Interviewer: The starting design is an 83-residue minibinder against acyl-coenzyme A thioesterase 13 from Anthoathecata.

Target sequence: MSQLLPIMKQFLKKFTSVNNFDRLAAPVELIAVNLDGKLKFQWTVDETQVNSYGTLHGGYTSFLADYTTSIALAAINNKNAGVSVDLSVTYLNPAKVGEIVFIETECKKLGKRLAFLEFQLKNSDGKLLATAKHTKFIGNETNLKD

Starting binder: SEPARDLREAVELRKKGKLKRRGKLKEEILEKYGPLDAEVLIMLRFFMLMVERGLLDPPKTAEEFVQLVSKAVEEAQAARAAQ

Predicted structure:
Amino acid sequence: MSQLLPIMKQFLKKFTSVNNFDRLAAPVELIAVNLDGKLKFQWTVDETQVNSYGTLHGGYTSFLADYTTSIALAAINNKNAGVSVDLSVTYLNPAKVGEIVFIETECKKLGKRLAFLEFQLKNSDGKLLATAKHTKFIGNETNLKD
Amino acid sequence: SEPARDLREAVELRKKGKLKRRGKLKEEILEKYGPLDAEVLIMLRFFMLMVERGLLDPPKTAEEFVQLVSKAVEEAQAARAAQ
Repeated sequence: MSQLLPIMKQFLKKFTSVNNFDRLAAPVELIAVNLDGKLKFQWTVDETQVNSYGTLHGGYTSFLADYTTSIALAAINNKNAGVSVDLSVTYLNPAKVGEIVFIETECKKLGKRLAFLEFQLKNSDGKLLATAKHTKFIGNETNLKD
Repeated sequence: SEPARDLREAVELRKKGKLKRRGKLKEEILEKYGPLDAEVLIMLRFFMLMVERGLLDPPKTAEEFVQLVSKAVEEAQAARAAQ
């Protein structure tokens, strides 16, 4: 059995243990890593993640789209981690506390200066809850390490 | 396994030259050592990201680097076995 998934789960645990905004991703578990960088995550929606209507907060979904696609990019990218240029999220269906939900991420194109990433959120029945497109700048000027 | 073997080969070749700092290490490994196993490549990318983020101290030697990766593999195996 591949060692990649257990190792990446340990890396992500360290990323979310620092006292910064990414700690909000701590409940979200990596469950699959494909060698082309497609990732799958899951978690159970909890009370701290819902809006005033009791459904999964769109802002939390947007944060996870940013976070999980950035992890997907890191798996395949030899350049800097980059900075977000655009994040577009479409909210399609609600999720409630106690529901198990799944994230699938993909890098659709890794260019010289731009990376184009996609995100899908689904429930356990495979119903699409949200989609996102994330564009990151990965050019050289944000790292003067060369 | 194949990932551990490929990493050891990369470290051995690096011993003949100076370790490079910053984000160029990933590119140089790819250029000098040819294609690595995809699993090893993903691990290397995340290891270097952790160093860049200050979550892991930068290794002083190539051998220390190999030891850090080997320890991470052992810890991941132990955590999985405890499930």

How does it sit on the target?

Designer: It has no reliable placement. Every structure and binding outcome here is a computed prediction, and none comes from an assay.

Interviewer: Up, down or flat: what happens to predicted binding when the binder changes lysine 24 to asparagine, methionine 43 to valine and phenylalanine 46 to tryptophan?

Designer: Flat, by prediction. The placement stays uncertain, so there are no contacts to interpret. The start remains the current lead, which only an improvement replaces.

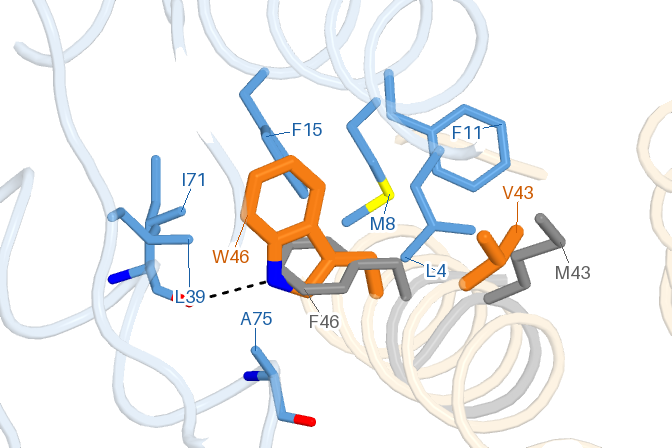
Phenylalanine 46 to tryptophan and methionine 43 to valine, old side chains gray and new orange, with target Leu4, Met8 and Phe11 in blue. Throughout, dashed lines are the polar contacts of just the one model drawn; the text goes by what most predictions agree on, which may be fewer bonds.

Interviewer: Is it modelled as a worse binder after glutamate 27 to arginine and phenylalanine 46 to glutamine?

Designer: Yes, it is predicted to bind worse. Neither version docks reliably, so contacts cannot say why.

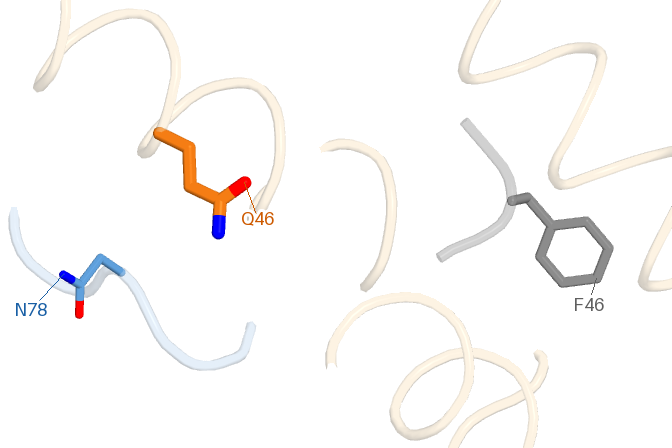
Phenylalanine 46 to glutamine with target Asn78, the old binder overlaid on the new pose.

Interviewer: Would a variant with glycine 23 to asparagine and phenylalanine 65 to methionine be predicted to bind less well?

Designer: No, it is expected to bind better, and becomes the current lead. A definite pose appears, with binder Phe46 among the target's hydrophobic Met8, Phe11, Phe15 and Ile71. Binder Asn23 rests against target Lys79 and hydrogen-bonds to Asn80 and Asn140. Binder Met65 makes no lasting contact, though either mutation could be responsible.

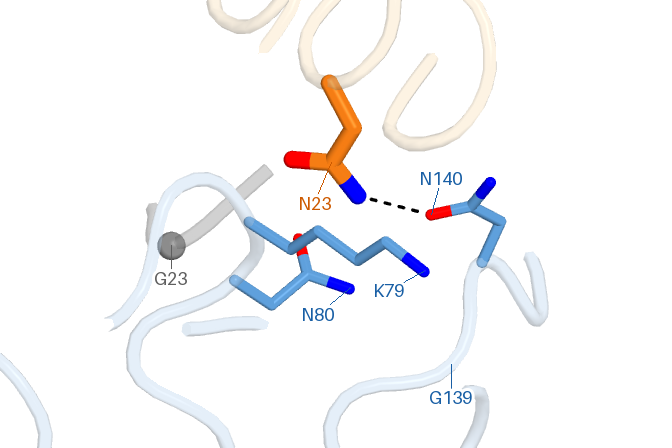
Glycine 23 to asparagine, overlaid, with target Lys79, Asn80 and Asn140.

Interviewer: Up, down or flat for arginine 22 to glutamine, asparagine 23 to glycine and phenylalanine 46 to methionine?

Designer: Predicted flat. Binder positions 22 and 23 lose their polar contacts, while Met46 covers most of the same hydrophobic patch. A new salt bridge from binder Arg53 to target Asp22 may compensate.

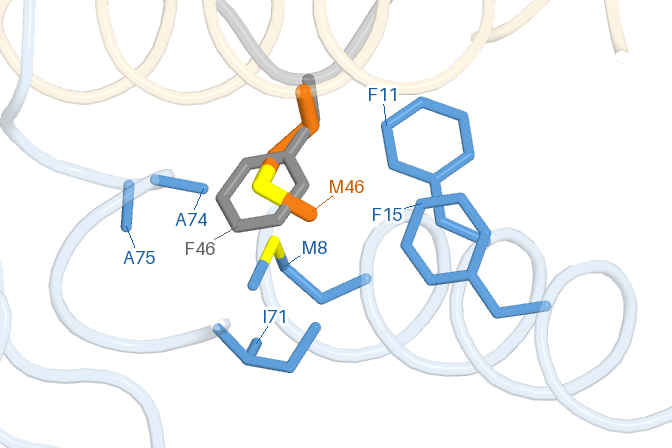
Phenylalanine 46 to methionine, with target Met8, Phe11 and Phe15.

Interviewer: Is predicted binding worse after leucine 19 to alanine, asparagine 23 to tyrosine, phenylalanine 47 to histidine and methionine 50 to glycine?

Designer: No, it is modelled as about the same. The pose shifts, losing binder Asn23's hydrogen bonds and most of Met50's packing. Binder His47 meets target Phe11, and the bridge to target Asp22 appears again.

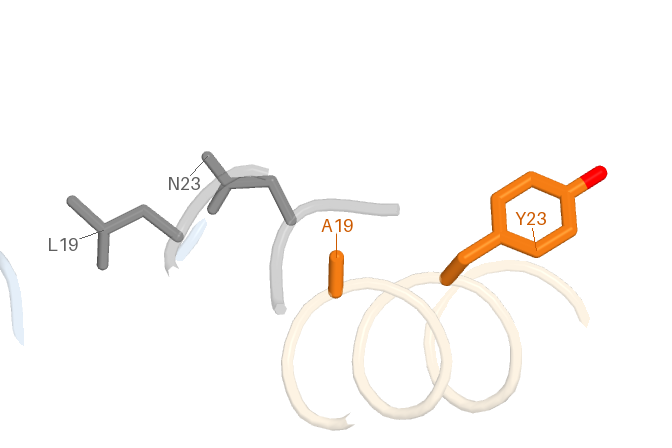
Asparagine 23 to tyrosine and leucine 19 to alanine, overlaid, with no target residue close enough to draw.

Interviewer: Would a variant with lysine 15 to aspartate, glutamate 27 to tyrosine, alanine 38 to glutamine and glutamate 39 to threonine be expected to bind less well?

Designer: Yes, less well in the prediction, and its placement becomes uncertain. Binder Ala38 and Glu39 ordinarily lie against target Leu35, and binder Glu27 against target Lys79. Either site may be disturbed.

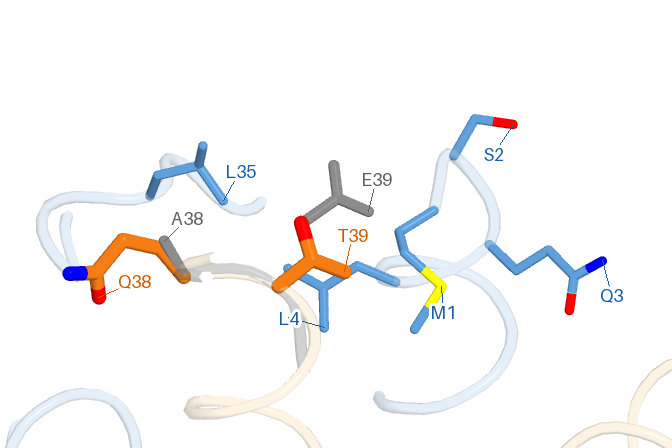
Glutamate 39 to threonine and alanine 38 to glutamine, with target Leu4 and Leu35.

Interviewer: Which way does predicted binding go with arginine 14 to phenylalanine, asparagine 23 to leucine and leucine 55 to isoleucine?

Designer: Down, as computed, with no dependable pose. Phenylalanine cannot reproduce binder Arg14's salt bridge to target Asp146, and leucine lacks asparagine's hydrogen-bonding amide. Binder Leu55's fit against target Phe15 may also suffer.

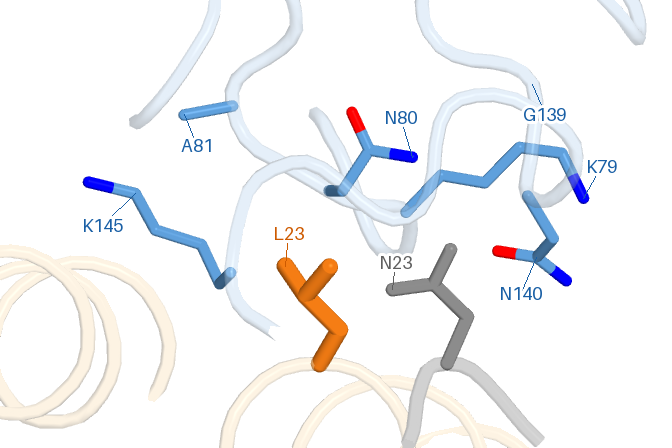
Asparagine 23 to leucine, with target Lys79, Asn80 and Asn140.

Interviewer: Is the binder modelled as worse after arginine 22 to lysine, asparagine 23 to leucine, alanine 38 to proline and alanine 72 to phenylalanine?

Designer: No, predicted binding is about the same. In a shifted pose, binder Pro38 still meets target Leu35, and binder Phe72 grazes target Ile7. Binder positions 22 and 23 disengage while the bridge to target Asp22 forms, so the asparagine's bonds look replaceable.

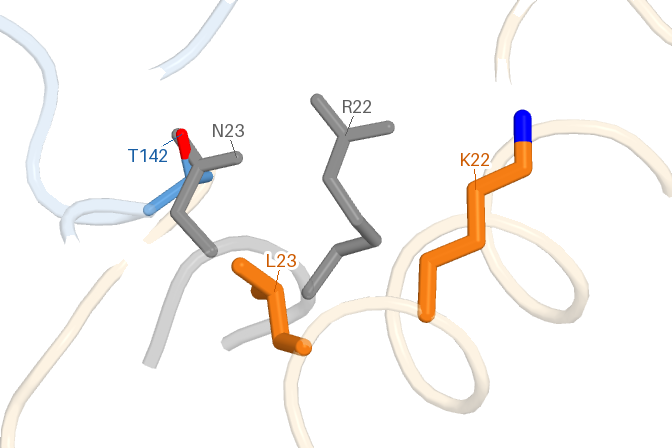
Asparagine 23 to leucine and arginine 22 to lysine, overlaid, with target Thr142.

Interviewer: Would it be expected to bind less well with glutamate 39 to aspartate, arginine 45 to asparagine and alanine 72 to leucine?

Designer: Yes, that is the prediction, and the docking turns unreliable. In the current lead, binder Arg45 hydrogen-bonds to the target's Ala75 backbone and Asn78. Asparagine may be too short for that, though its effect is not isolated.

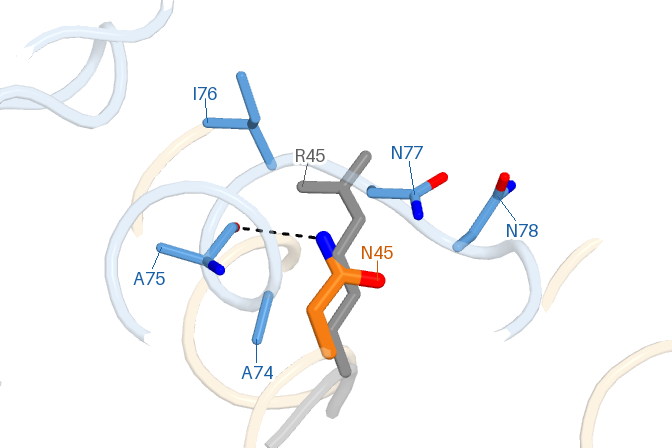
Arginine 45 to asparagine, with target Ala75, Ile76 and Asn78.

Interviewer: Up, down or flat for leucine 30 to serine, leucine 49 to glutamate and leucine 56 to aspartate?

Designer: Predicted down, without a clear placement. Binder Leu30 normally meets target Asn78, and binder Leu49 target Phe15. Burying a carboxylate beside that ring is plausibly costly.

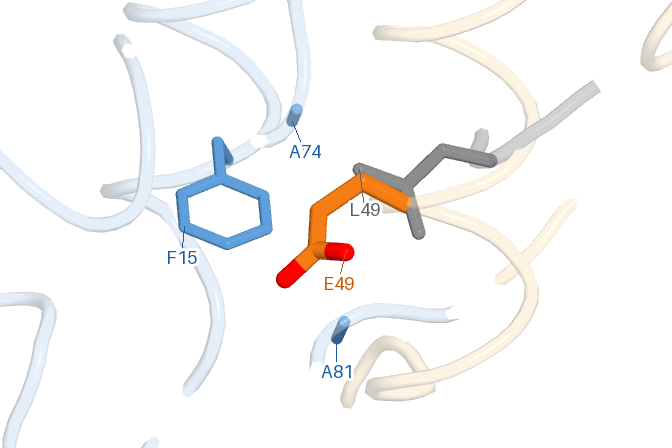
Leucine 49 to glutamate, with target Phe15, Ala74 and Ala81.

Interviewer: Is it predicted to be a worse binder after asparagine 23 to threonine and glutamate 52 to histidine?

Designer: Yes, worse in the model, with an unsettled pose. Removing binder Glu52 should ease repulsion from target Asp146, and some variants tolerate losing binder Asn23, so the contacts leave this unexplained.

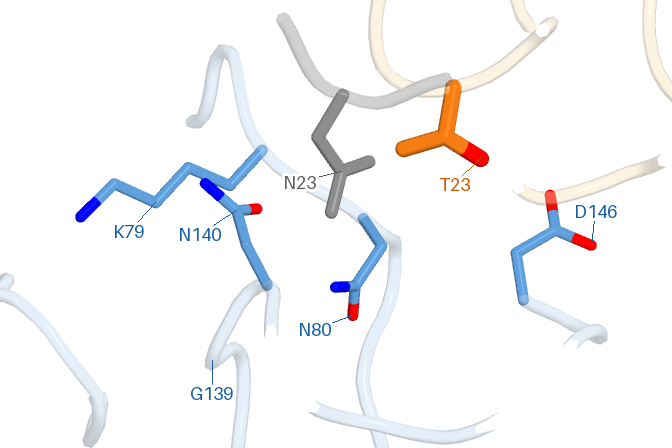
Asparagine 23 to threonine, with target Lys79, Asn80 and Asn140.

Interviewer: Would a variant with glutamate 39 to lysine and leucine 49 to isoleucine be predicted to bind less well?

Designer: Yes, weaker binding is expected, and no trustworthy pose remains. One mutation reverses a charge beside target Leu4 and Leu35, and the other moves a side-chain branch beside target Phe15. Either could spoil the fit.

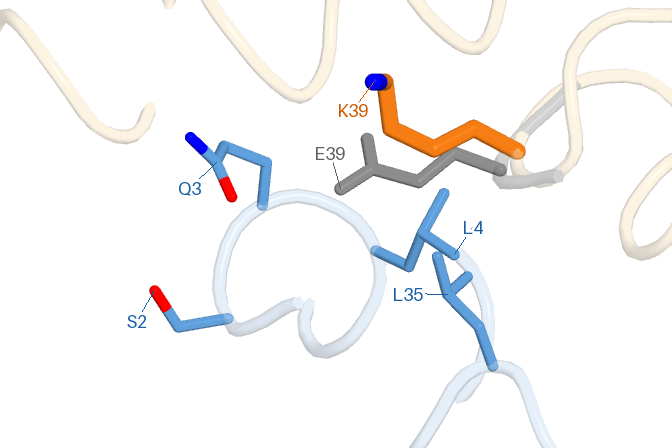
Glutamate 39 to lysine, with target Ser2, Leu4 and Leu35.

Interviewer: Up, down or flat for phenylalanine 46 to tryptophan and glutamate 52 to valine?

Designer: Down, by prediction, with the placement in doubt. Binder Phe46 is already closely surrounded by hydrophobic target residues, so tryptophan may be too bulky in this pose. The valine could also contribute.

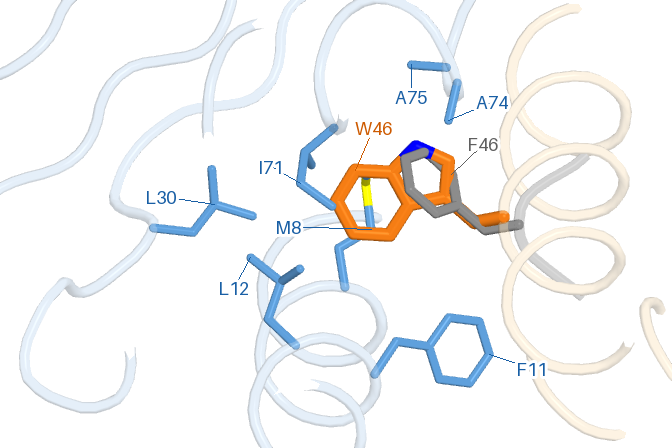
Phenylalanine 46 to tryptophan, with target Met8, Phe11 and Ile71.

Interviewer: Is computed binding worse after alanine 38 to tyrosine, isoleucine 42 to tryptophan and glutamine 77 to serine?

Designer: Yes, it is predicted to be far worse, with no convincing pose. Large rings may crowd the spot where binder Ala38 and Ile42 meet target Leu35. Serine probably cannot keep binder Gln77's hydrogen bond to target Gln3.

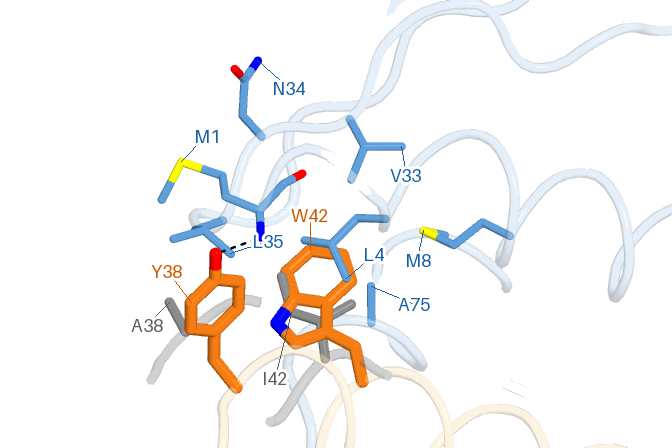
Isoleucine 42 to tryptophan and alanine 38 to tyrosine, with target Leu4, Leu35 and Ala75.

Interviewer: Would a variant with alanine 38 to lysine, methionine 43 to leucine, proline 58 to aspartate and alanine 62 to glycine be predicted to bind less well?

Designer: No, it is computed to bind far better, and all four mutations enter the current lead. Binder Lys38 still meets target Leu35, and binder Leu43 target Leu4, Ile7 and Phe11, while the other two make no persistent contact. The pose shifts, giving up hydrogen bonds to target Asn80 and gaining backbone bonds from binder Leu19 and Lys20 to target Asp146. That repositioning may explain the gain, but no single mutation can be credited.

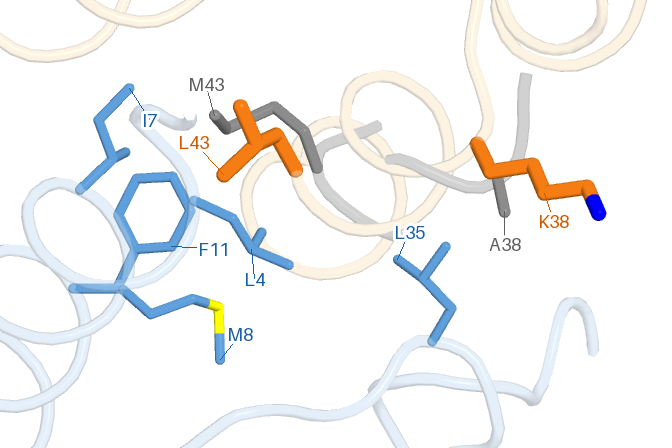
Methionine 43 to leucine and alanine 38 to lysine, with target Leu4, Ile7, Phe11 and Leu35.

Interviewer: Up, down or flat for leucine 49 to phenylalanine, leucine 68 to lysine and alanine 72 to phenylalanine?

Designer: Up, in the prediction, making this the current lead. Binder Phe49 keeps the contact with target Phe15 and adds Ile71, Ala74 and Ala81, although binder Phe46 loses some packing. Binder Lys68 trades target Ile7 for a hydrogen bond to Gln10, and binder Phe72 newly covers target Gln3 and Leu4. Broader coverage probably helps, though Phe72 also appears in an earlier flat variant.

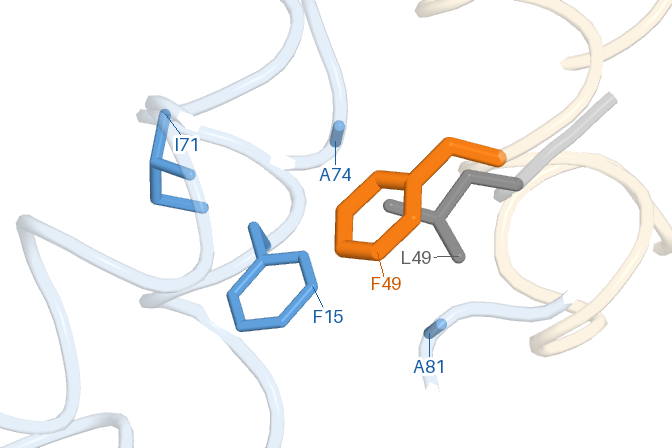
Leucine 49 to phenylalanine, with target Phe15, Ile71, Ala74 and Ala81.

Interviewer: Is it predicted to be a worse binder after glycine 17 to serine, leucine 30 to asparagine and glutamate 39 to phenylalanine?

Designer: Yes, modelled binding is worse. Binder Phe39 still lies against target Leu4 and Leu35 but loses glutamate's hydrogen bond to Ser2. Binder Asn30 only brushes target Asn78, and binder Ser17 stays peripheral. The lost bond and looser packing may both matter.

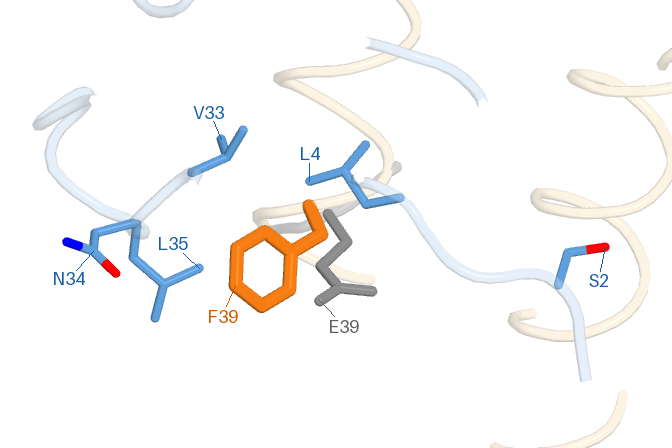
Glutamate 39 to phenylalanine, with target Ser2, Leu4 and Leu35.

Interviewer: Would it be expected to bind less well with lysine 26 to histidine, leucine 43 to phenylalanine, phenylalanine 47 to arginine and leucine 55 to tryptophan?

Designer: Yes, far less well, by prediction. Binder positions 43 and 47 both lose target Phe11, and binder His26 lacks lysine's bonds to the backbone of target Asn78 and Lys79. Binder Trp55 stays on target Phe15, but the variant seems to loosen two anchors at once.

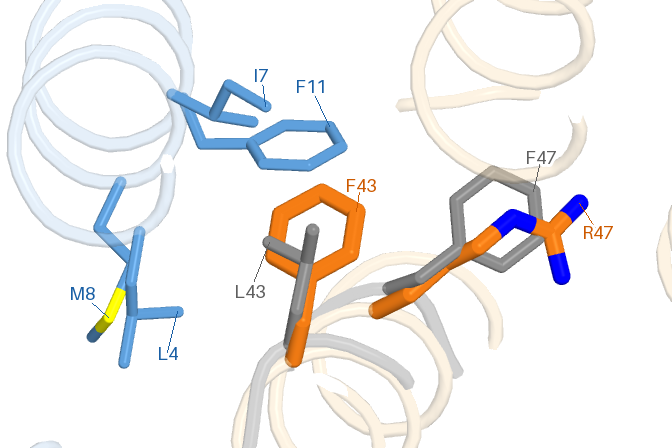
Leucine 43 to phenylalanine and phenylalanine 47 to arginine, with target Leu4, Ile7 and Phe11.

Interviewer: Up, down or flat for arginine 21 to glutamate and phenylalanine 47 to histidine?

Designer: Predicted flat, so neither is kept. Binder His47 holds a ring against target Phe11. The backbone bonds to target Asp146 disappear, perhaps offset by salt bridges to it from binder Arg14 and Arg22.

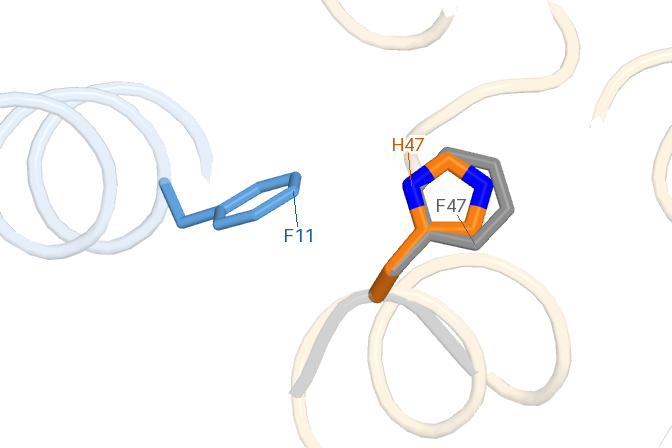
Phenylalanine 47 to histidine, with target Phe11.

Interviewer: Which design is best overall?

Designer: The one carrying Asn23, Lys38, Leu43, Phe49, Asp58, Gly62, Met65, Lys68 and Phe72. It has a confidently modelled interface and is predicted to bind far better than the start.

Final sequence: SEPARDLREAVELRKKGKLKRRNKLKEEILEKYGPLDKEVLILLRFFMFMVERGLLDDPKTGEEMVQKVSKFVEEAQAARAAQ

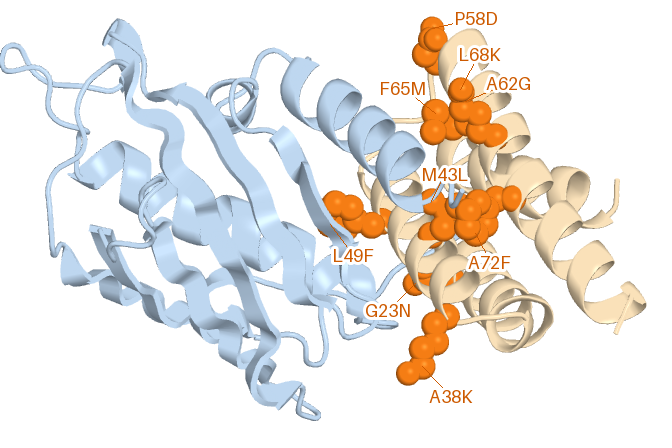
The final complex, target pale blue and binder pale orange, with side chains that differ from the start as orange spheres.

Interviewer: What does this target want from a binder?

Designer: The predictions favor a hydrophobic face centred on the binder's third helix. Binder Ile42 and Leu43 supply aliphatic packing around target Leu4, while binder Phe46, Phe47 and Phe49 cover the patch around target Phe11, Phe15 and Ile71. Methionine at 46 and histidine at 47 appear tolerable. From the fourth helix, Phe72 extends that face.

At the rim, they favor long polar side chains: binder Lys26 and Arg45 reaching target Asn78, binder Glu39 reaching target Ser2, and binder Lys68 reaching target Gln10. Target Asp146 seems to accept either backbone hydrogen bonds or arginine salt bridges.

They disfavor variants with bulky rings at binder positions 38, 42 or 43, tryptophan at 46, or charges at 47 or 49, and every variant replacing Glu39 fares worse. Because the mutations come in groups, each of these preferences remains an inference.